Side-chain replacements in a minibinder against a RelE/ParE family toxin

The target is a type II toxin-antitoxin system RelE/ParE family toxin from Pedobacter glucosidilyticus.

Target sequence: MVQRKLRLKVLPTAISDLKEIASYIAINSPKYAKIEVDRIIAFLRKIPTHPLKGKSFFYKNIEAHQLIFKHYLIIYKIDDGFIIILTIHHTARLIANHPNLDDNA

Starting binder sequence: QNEDDDIDEESERKLRRFREKFERLIRIKRIIDGQIEGILRQFRERRARSGEDTEEDREEEKKVKKVIKDLKKAARKAMKKLRQN

This is the structural model for those sequences.
């Protein structure tokens, strides 16, 4: 028995990212902003059931995982029984960097 | 009953507070947007009925534009509060 049910932890930085996403969308479409935020949160709650689905990568000797949901890049790590959501980033803000919308990238 | 065990209690509390504050601010913005739309509709109906471009019409247009500008500023201010704790 190696795997217990993983729990979700959403860091303050990721909550701040959600606030920014919501504010940006709500300028023109308040109803859609609520729907989109609810969809992102529902997606986060599903990550613990498939914790290794995210593409793994290392940054400064820390292992992290990335998932793309719609236009959002979700970065998380797995630590001591938790899926820890580190950041949620709108992919359009990564225009200067490589977009991670292709599974083969 | 153990569905709540899937998320850290502090995280769930913070997400709930965010969603509740977000809902309140969205309701405020919808009210303001409705006021703007109503003002514009009434103004267009009056101009169509009048059919003239008088000094009174130009003064009313200036007043309407200022009210719309102030309402748009209030809506932006409400949405900025979402990013504040």
């Amino acid at each position: 028995m190696v795997q217990r049910k993983l729990r979700l932890k959403v860091l303050p930085t990721a909550i701040s990212d959600l606030k920014e996403i919501a504010s940006y969308i709500a300028i023109n479409s308040p109803k859609y902003a609520k729907i989109e935020v609810d969809r992102i949160i529902a997606f986060l709650r599903k990550i613990p059931t498939h914790p290794l689905k995210g593409k793994s990568f290392f940054y400064k000797n820390i292992e992290a995982h990335q998932l793309i949901f719609k236009h959002y890049l979700i970065i998380y790590k797995i630590d001591d029984g938790f899926i820890i959501i580190l950041t949620i980033h709108h992919t359009a803000r990564l225009i200067a960097n490589h977009p991670n919308l292709d599974d083969n990238a | 009953q153990n569905e709540d065990d899937d998320i850290d209690e502090e995280s769930e509390r913070k997400l709930r507070r965010f969603r509740e504050k977000f809902e309140r601010l969205i309701r405020i913005k919808r009210i303001i947007d409705g006021q703007i739309e109503g003002i514009l509709r009434q103004f267009r109906e009056r101009r169509a009925r009048s059919g003239e471009d008088t000094e009174e019409d130009r003064e009313e247009e200036k007043k309407v534009k200022k009210v719309i500008k102030d309402l748009k500023k209030a809506a932006r201010k409400a949405m900025k509060k979402l990013r504040q704790n």

All structures and binding changes here come from a computational model that evaluates predicted interfaces, not from measurement.

Round 1. Introduced into the starting binder, D8N is predicted to impair binding. Binder D8 lies in a loop, shares a backbone hydrogen bond with target L8 and rests against target K9. With N8, no reliable complex emerges. Asparagine keeps the size but drops the charge, which may matter beside the target's basic R7 and K9. The starting design remains the template, the best design so far.

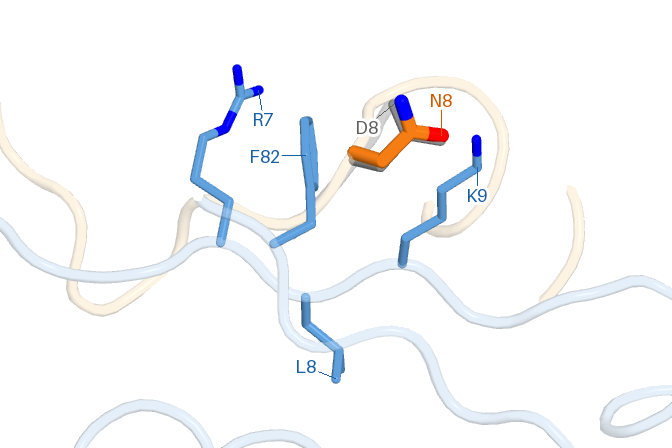
D8N near target R7, L8 and K9, with the old side chain gray, the new one orange and target residues blue. The close-ups each come from a single predicted structure, whose polar contacts are dashed; only those that persist from model to model count as bonds in the text.

Round 2. It seems that M79K, placed in the template, is strongly unfavorable to predicted binding. M79, in the binder's second helix, only grazes target S23 and A26, yet the lysine variant has no dependable placement. A charge is probably unwelcome next to this largely nonpolar patch.

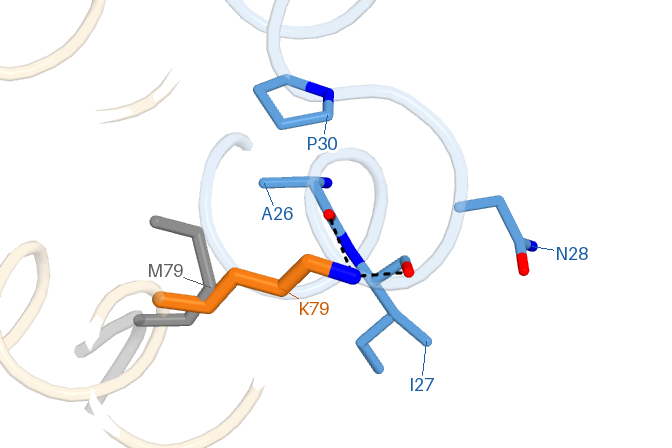
M79K beside target A26, I27 and P30.

Round 3. The modeled complex suggests that F22Y greatly loosens binding. F22, in the binder's first helix, nestles against target A22, A33 and K34, while the tyrosine variant cannot be docked with confidence. The site may offer the added hydroxyl neither room nor a partner.

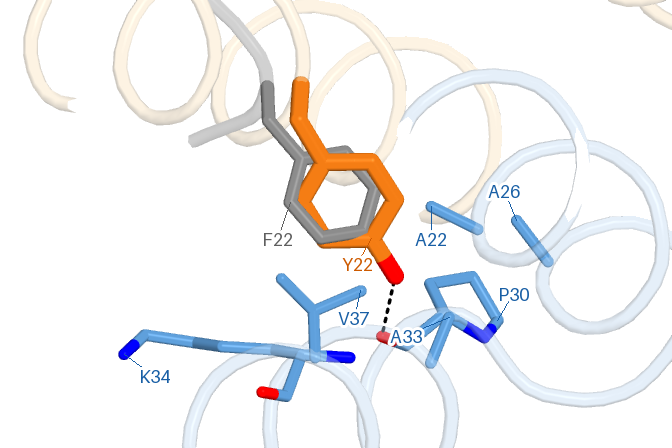
F22Y among target A22, A33, K34 and V37.

Round 4. Predicted binding after F18N is far worse than that of the template. Binder F18, one helical turn from F22, covers target L18, K19, A22 and V37. The variant finds no convincing fit, probably because a small polar amide cannot replace that broad hydrophobic surface.

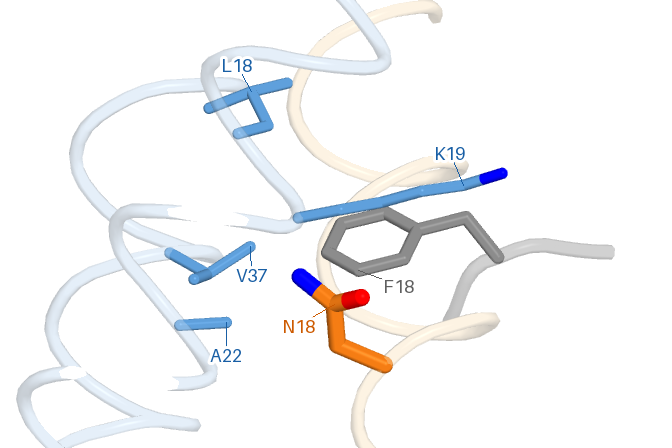
F18N, overlaid on the template's pose, with target L18, K19, A22 and V37.

Round 5. Checked in silico, E23D looks like a wash. The shorter acid in the binder's first helix keeps the salt bridge to target K34 but no longer lies against that side chain. The charge pair appears to matter more than the length. The template keeps E23.

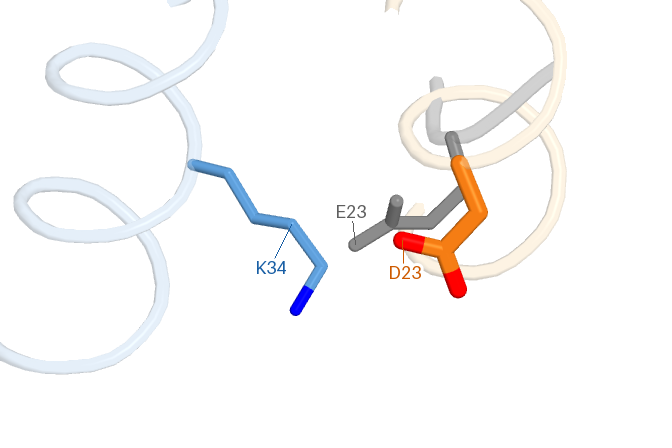
E23D facing target K34.

Round 6. In this binder, D8E is predicted to impair binding. E8 forms a salt bridge with target R7 and still hydrogen bonds to the backbone of target L8, but leaves target K9. Binder D4 and D5 make new contacts with R7, while binder D6 loses its backbone pairing with L8 and I7 loses its contact there. The longer side chain seems to trade a well-aligned loop for less useful interactions.

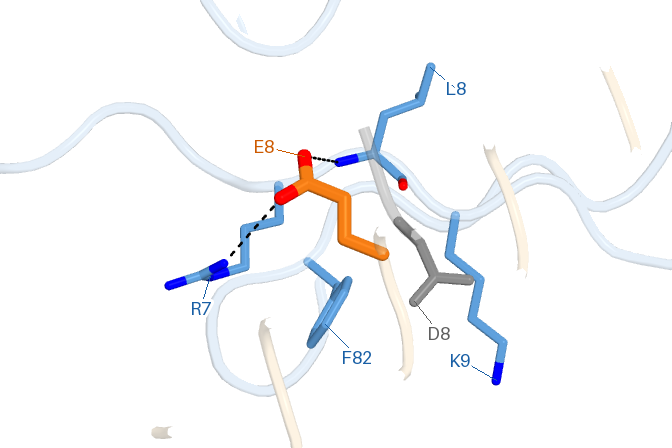
D8E alongside target R7, L8 and K9.

Round 7. It seems that M79L is favorable to predicted binding. Where methionine only brushes the surface, leucine settles against target A26 and I27, although binder F22 loses its contact with target K34. Together with the lysine result, this suggests that a compact hydrophobic side chain suits the spot. M79L enters the template.

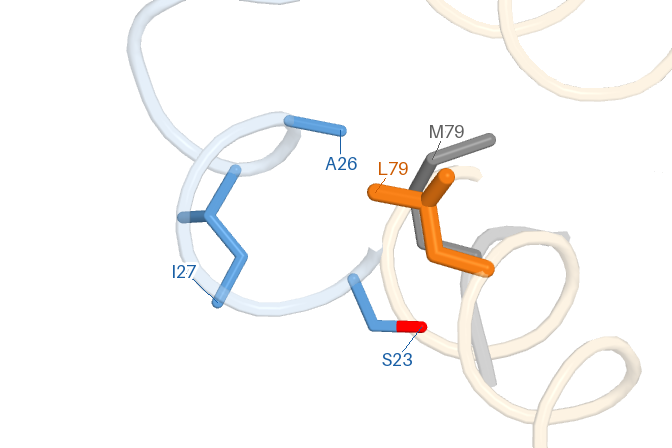
M79L with target S23, A26 and I27.

Round 8. The modeled complex suggests that D8P sharply loosens binding. The aspartate's backbone bond to target L8 and its contact with target K9 give way to an uncertain placement. Proline removes both the charge and the backbone NH, and it restricts the loop, so it probably cannot pair with the target's strand in the same way.

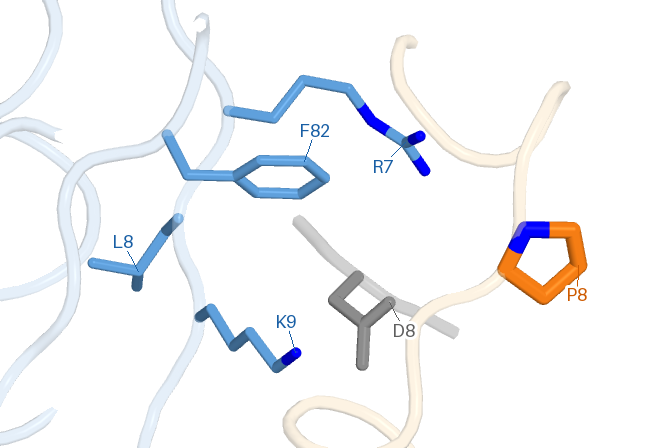
D8P, overlaid on the template's pose, near target R7, L8 and K9.

Round 9. Predicted binding after L82F is better than that of the template. In the template, L82 of the binder's second helix reaches only target K19, whereas phenylalanine spans K19 and A22. Binder L15 also gains target I15, and binder L79 exchanges target A26 for S23. The ring plausibly covers more of the target helix. L82F is carried forward.

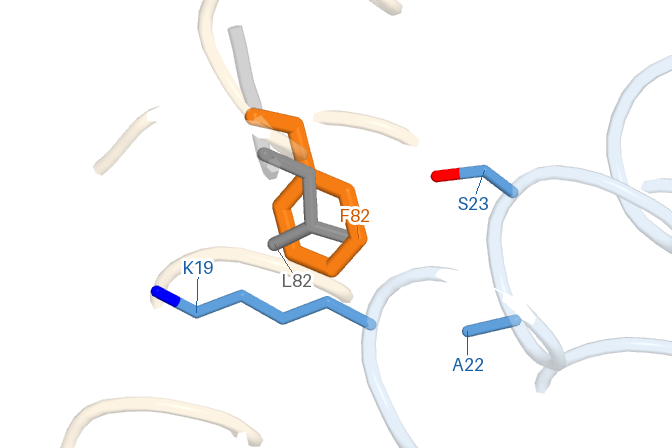
L82F against target K19, A22 and S23.

Round 10. Checked in silico, the combination of I7A, E12R and R19Q looks like a major downgrade. In the template, binder I7 contacts target R7 and L8, E12 forms a salt bridge with target R45, and R19 pairs with target D38 while touching I41. The variant has no trustworthy placement. A trimmed hydrophobic contact, a positive charge facing R45 and a lost ion pair could each contribute.

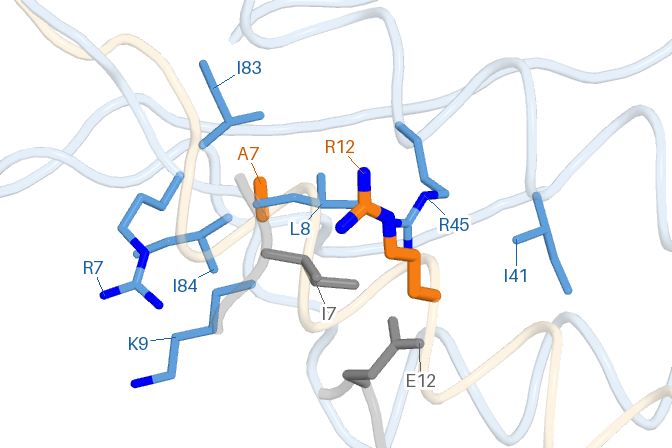
I7A and E12R, overlaid on the template's pose, with target R7, L8, I41 and R45.

Round 11. S11T has essentially no predicted effect on binding. Like serine, threonine at this position in the binder's first helix touches target K9 and V10 and hydrogen bonds to the V10 backbone. Either small hydroxyl side chain appears to serve, and S11 stays.

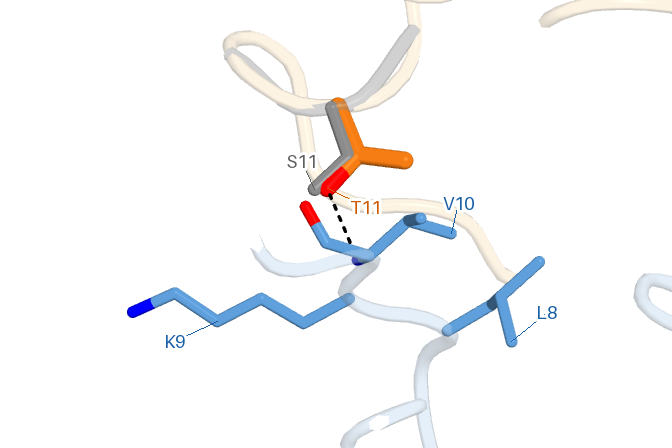
S11T next to target L8, K9 and V10.

Round 12. It seems that D5N is inconsequential for predicted binding. In the template, binder D5 only skims target K5 and R7, and N5 makes no lasting contact. Binder F82 loses target A22 without evident cost. Charge seems less important at this loop position than at position 8. The template is unchanged.

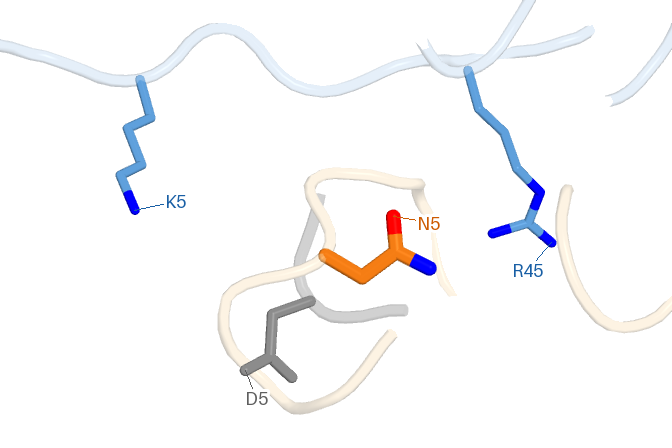
D5N with target K5 and R45.

Round 13. The modeled complex suggests that I7L, D8E and F18L together loosen binding greatly. The binder shifts, with L7 moving to target F82, E8 touching target R7, and the backbone pairings with target L8 disappearing. Binder L18 keeps target L18 and K19 and adds I15, but misses A22, V37 and I41, which phenylalanine reaches. D8E is already unfavorable alone in an earlier template, and the share of the other two is unresolved.

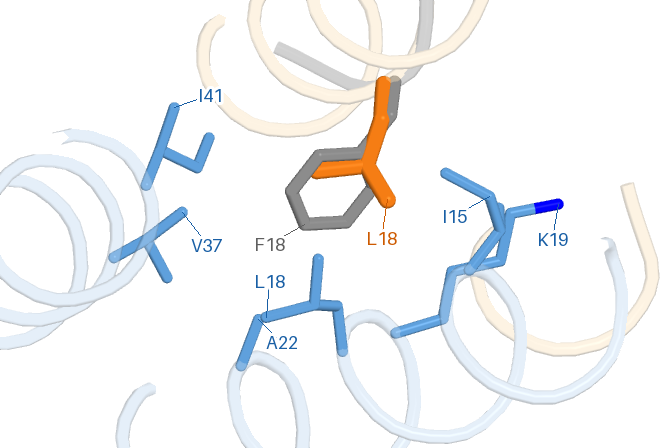
F18L among target I15, L18, K19, A22 and V37.

Round 14. Predicted binding after D8A, L15R and F18M is far worse than that of the template. No credible complex forms. The set removes the acid beside target K9, puts a charge where binder L15 meets target I15 and I41, and takes away the ring at binder position 18. Any of these could be responsible.

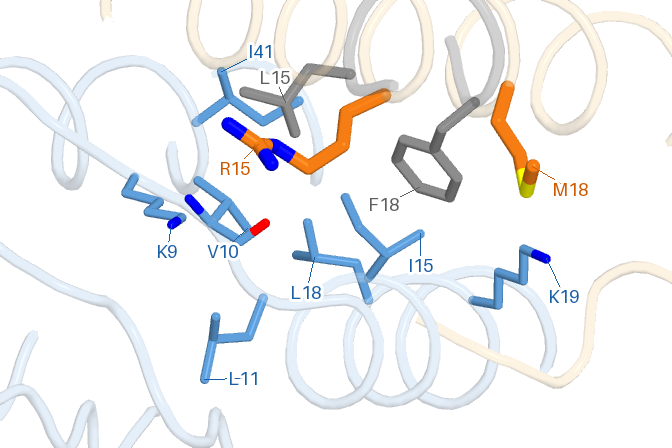
F18M and L15R, overlaid on the template's pose, with target I15, L18, K19 and I41.

Round 15. Checked in silico, the set D6P, F82W and N85H looks like a large downgrade. Binder P6 keeps the backbone bond to target L8 but loses the aspartate's salt bridge and side-chain contact with target K5. W82 still touches target K19 and A22, and H85 retains a backbone hydrogen bond to K19. The lost charge pair is one candidate, but the contacts do not explain so large a drop.

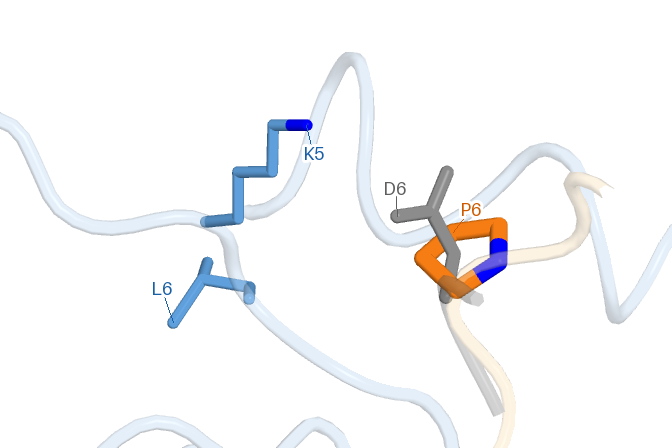
D6P beside target K5 and L6.

Round 16. Introduced together, E3D, R19M and K29R are predicted to improve binding. Binder D3 lets go of target R45. M19 gives up the salt bridge with target D38, but keeps target I41 and adds K34. R29 hydrogen bonds to the backbones of target A26 and I27, where lysine bonds only to I27, and stays against P30. Binder F18 and F22 shed some contacts. Nonpolar contact at 19 and better capping of the target helix may outweigh the losses, though no replacement is isolated. All three join the template.

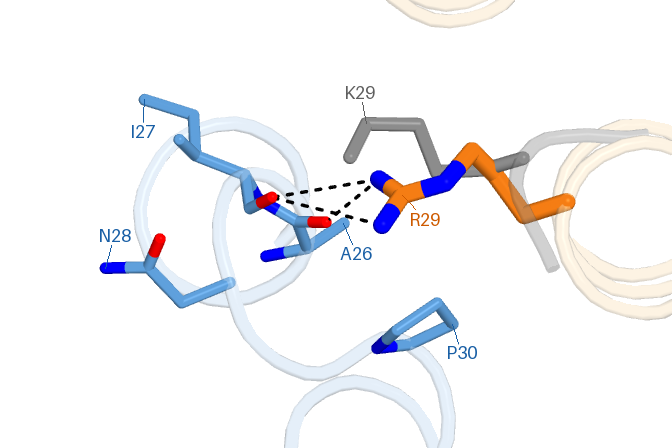
K29R with target A26, I27 and P30.

Round 17. It seems that L15Q is strongly unfavorable to predicted binding. Binder L15 leans on target I15, and with glutamine the model cannot settle on a complex. A polar group is probably a poor match for this hydrophobic surface, consistent with the set containing L15R.

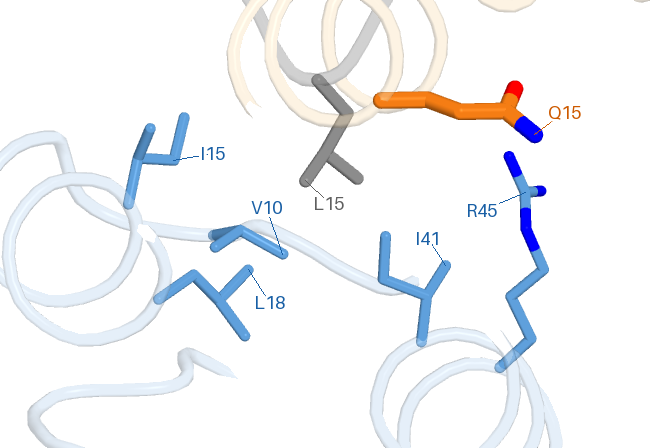
L15Q, overlaid on the template's pose, near target V10, I15 and I41.

Round 18. The modeled complex suggests that K21N, L25H and R47A together loosen binding. All three lie in the binder's first helix. Positions 21 and 47 make no persistent target contact before or after, and position 25 just skims target A26 either way. The contacts leave the result unexplained, though a less stable binder helix is possible. The template is retained.

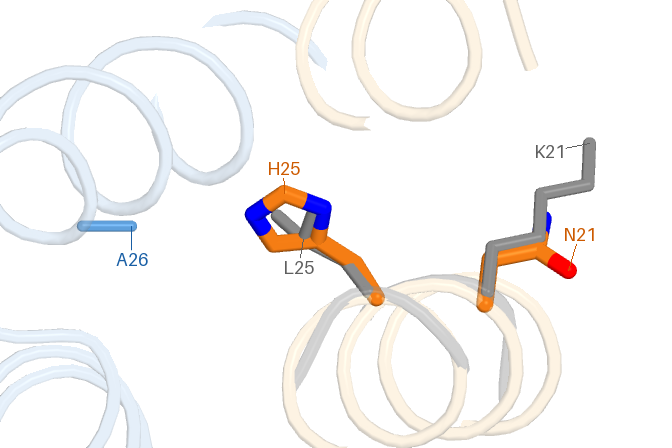
L25H and K21N with target A26.

The best design is the template from round 16. It carries E3D, R19M, K29R, M79L and L82F, and its predicted binding is far better than that of the starting design.

Final binder sequence: QNDDDDIDEESERKLRRFMEKFERLIRIRRIIDGQIEGILRQFRERRARSGEDTEEDREEEKKVKKVIKDLKKAARKALKKFRQN

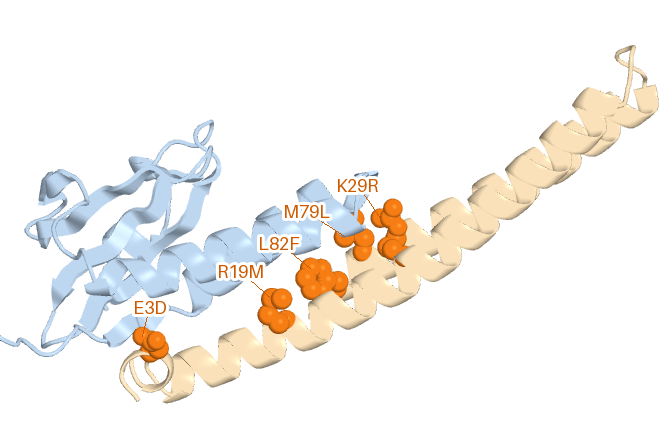
The final complex, with the target pale blue, the binder pale orange and side chains that differ from the start as orange spheres.

The predictions favor a binder that pairs a loop with the target's strand and lays hydrophobic side chains along its helices. In the loop, binder D6 and D8 bond to the backbone of target L8, with aspartate preferred at 8 over asparagine, glutamate or proline. Serine or threonine at 11 supplies a hydrogen bond to target V10.

The favored hydrophobic center is binder L15 against target I15, F18 against target L18, K19 and V37, and F22 against target A22, A33, K34 and V37. On the binder's second helix, leucine is preferred to methionine at 79 and phenylalanine to leucine at 82. At the rim, either acid at 23 pairs with target K34, while M19 and R29 are supported only as part of a set with D3.

The clearest things to avoid, according to the predictions, are polar or charged groups at binder positions 15, 18 and 79, even one added hydroxyl at 22, and proline at 8.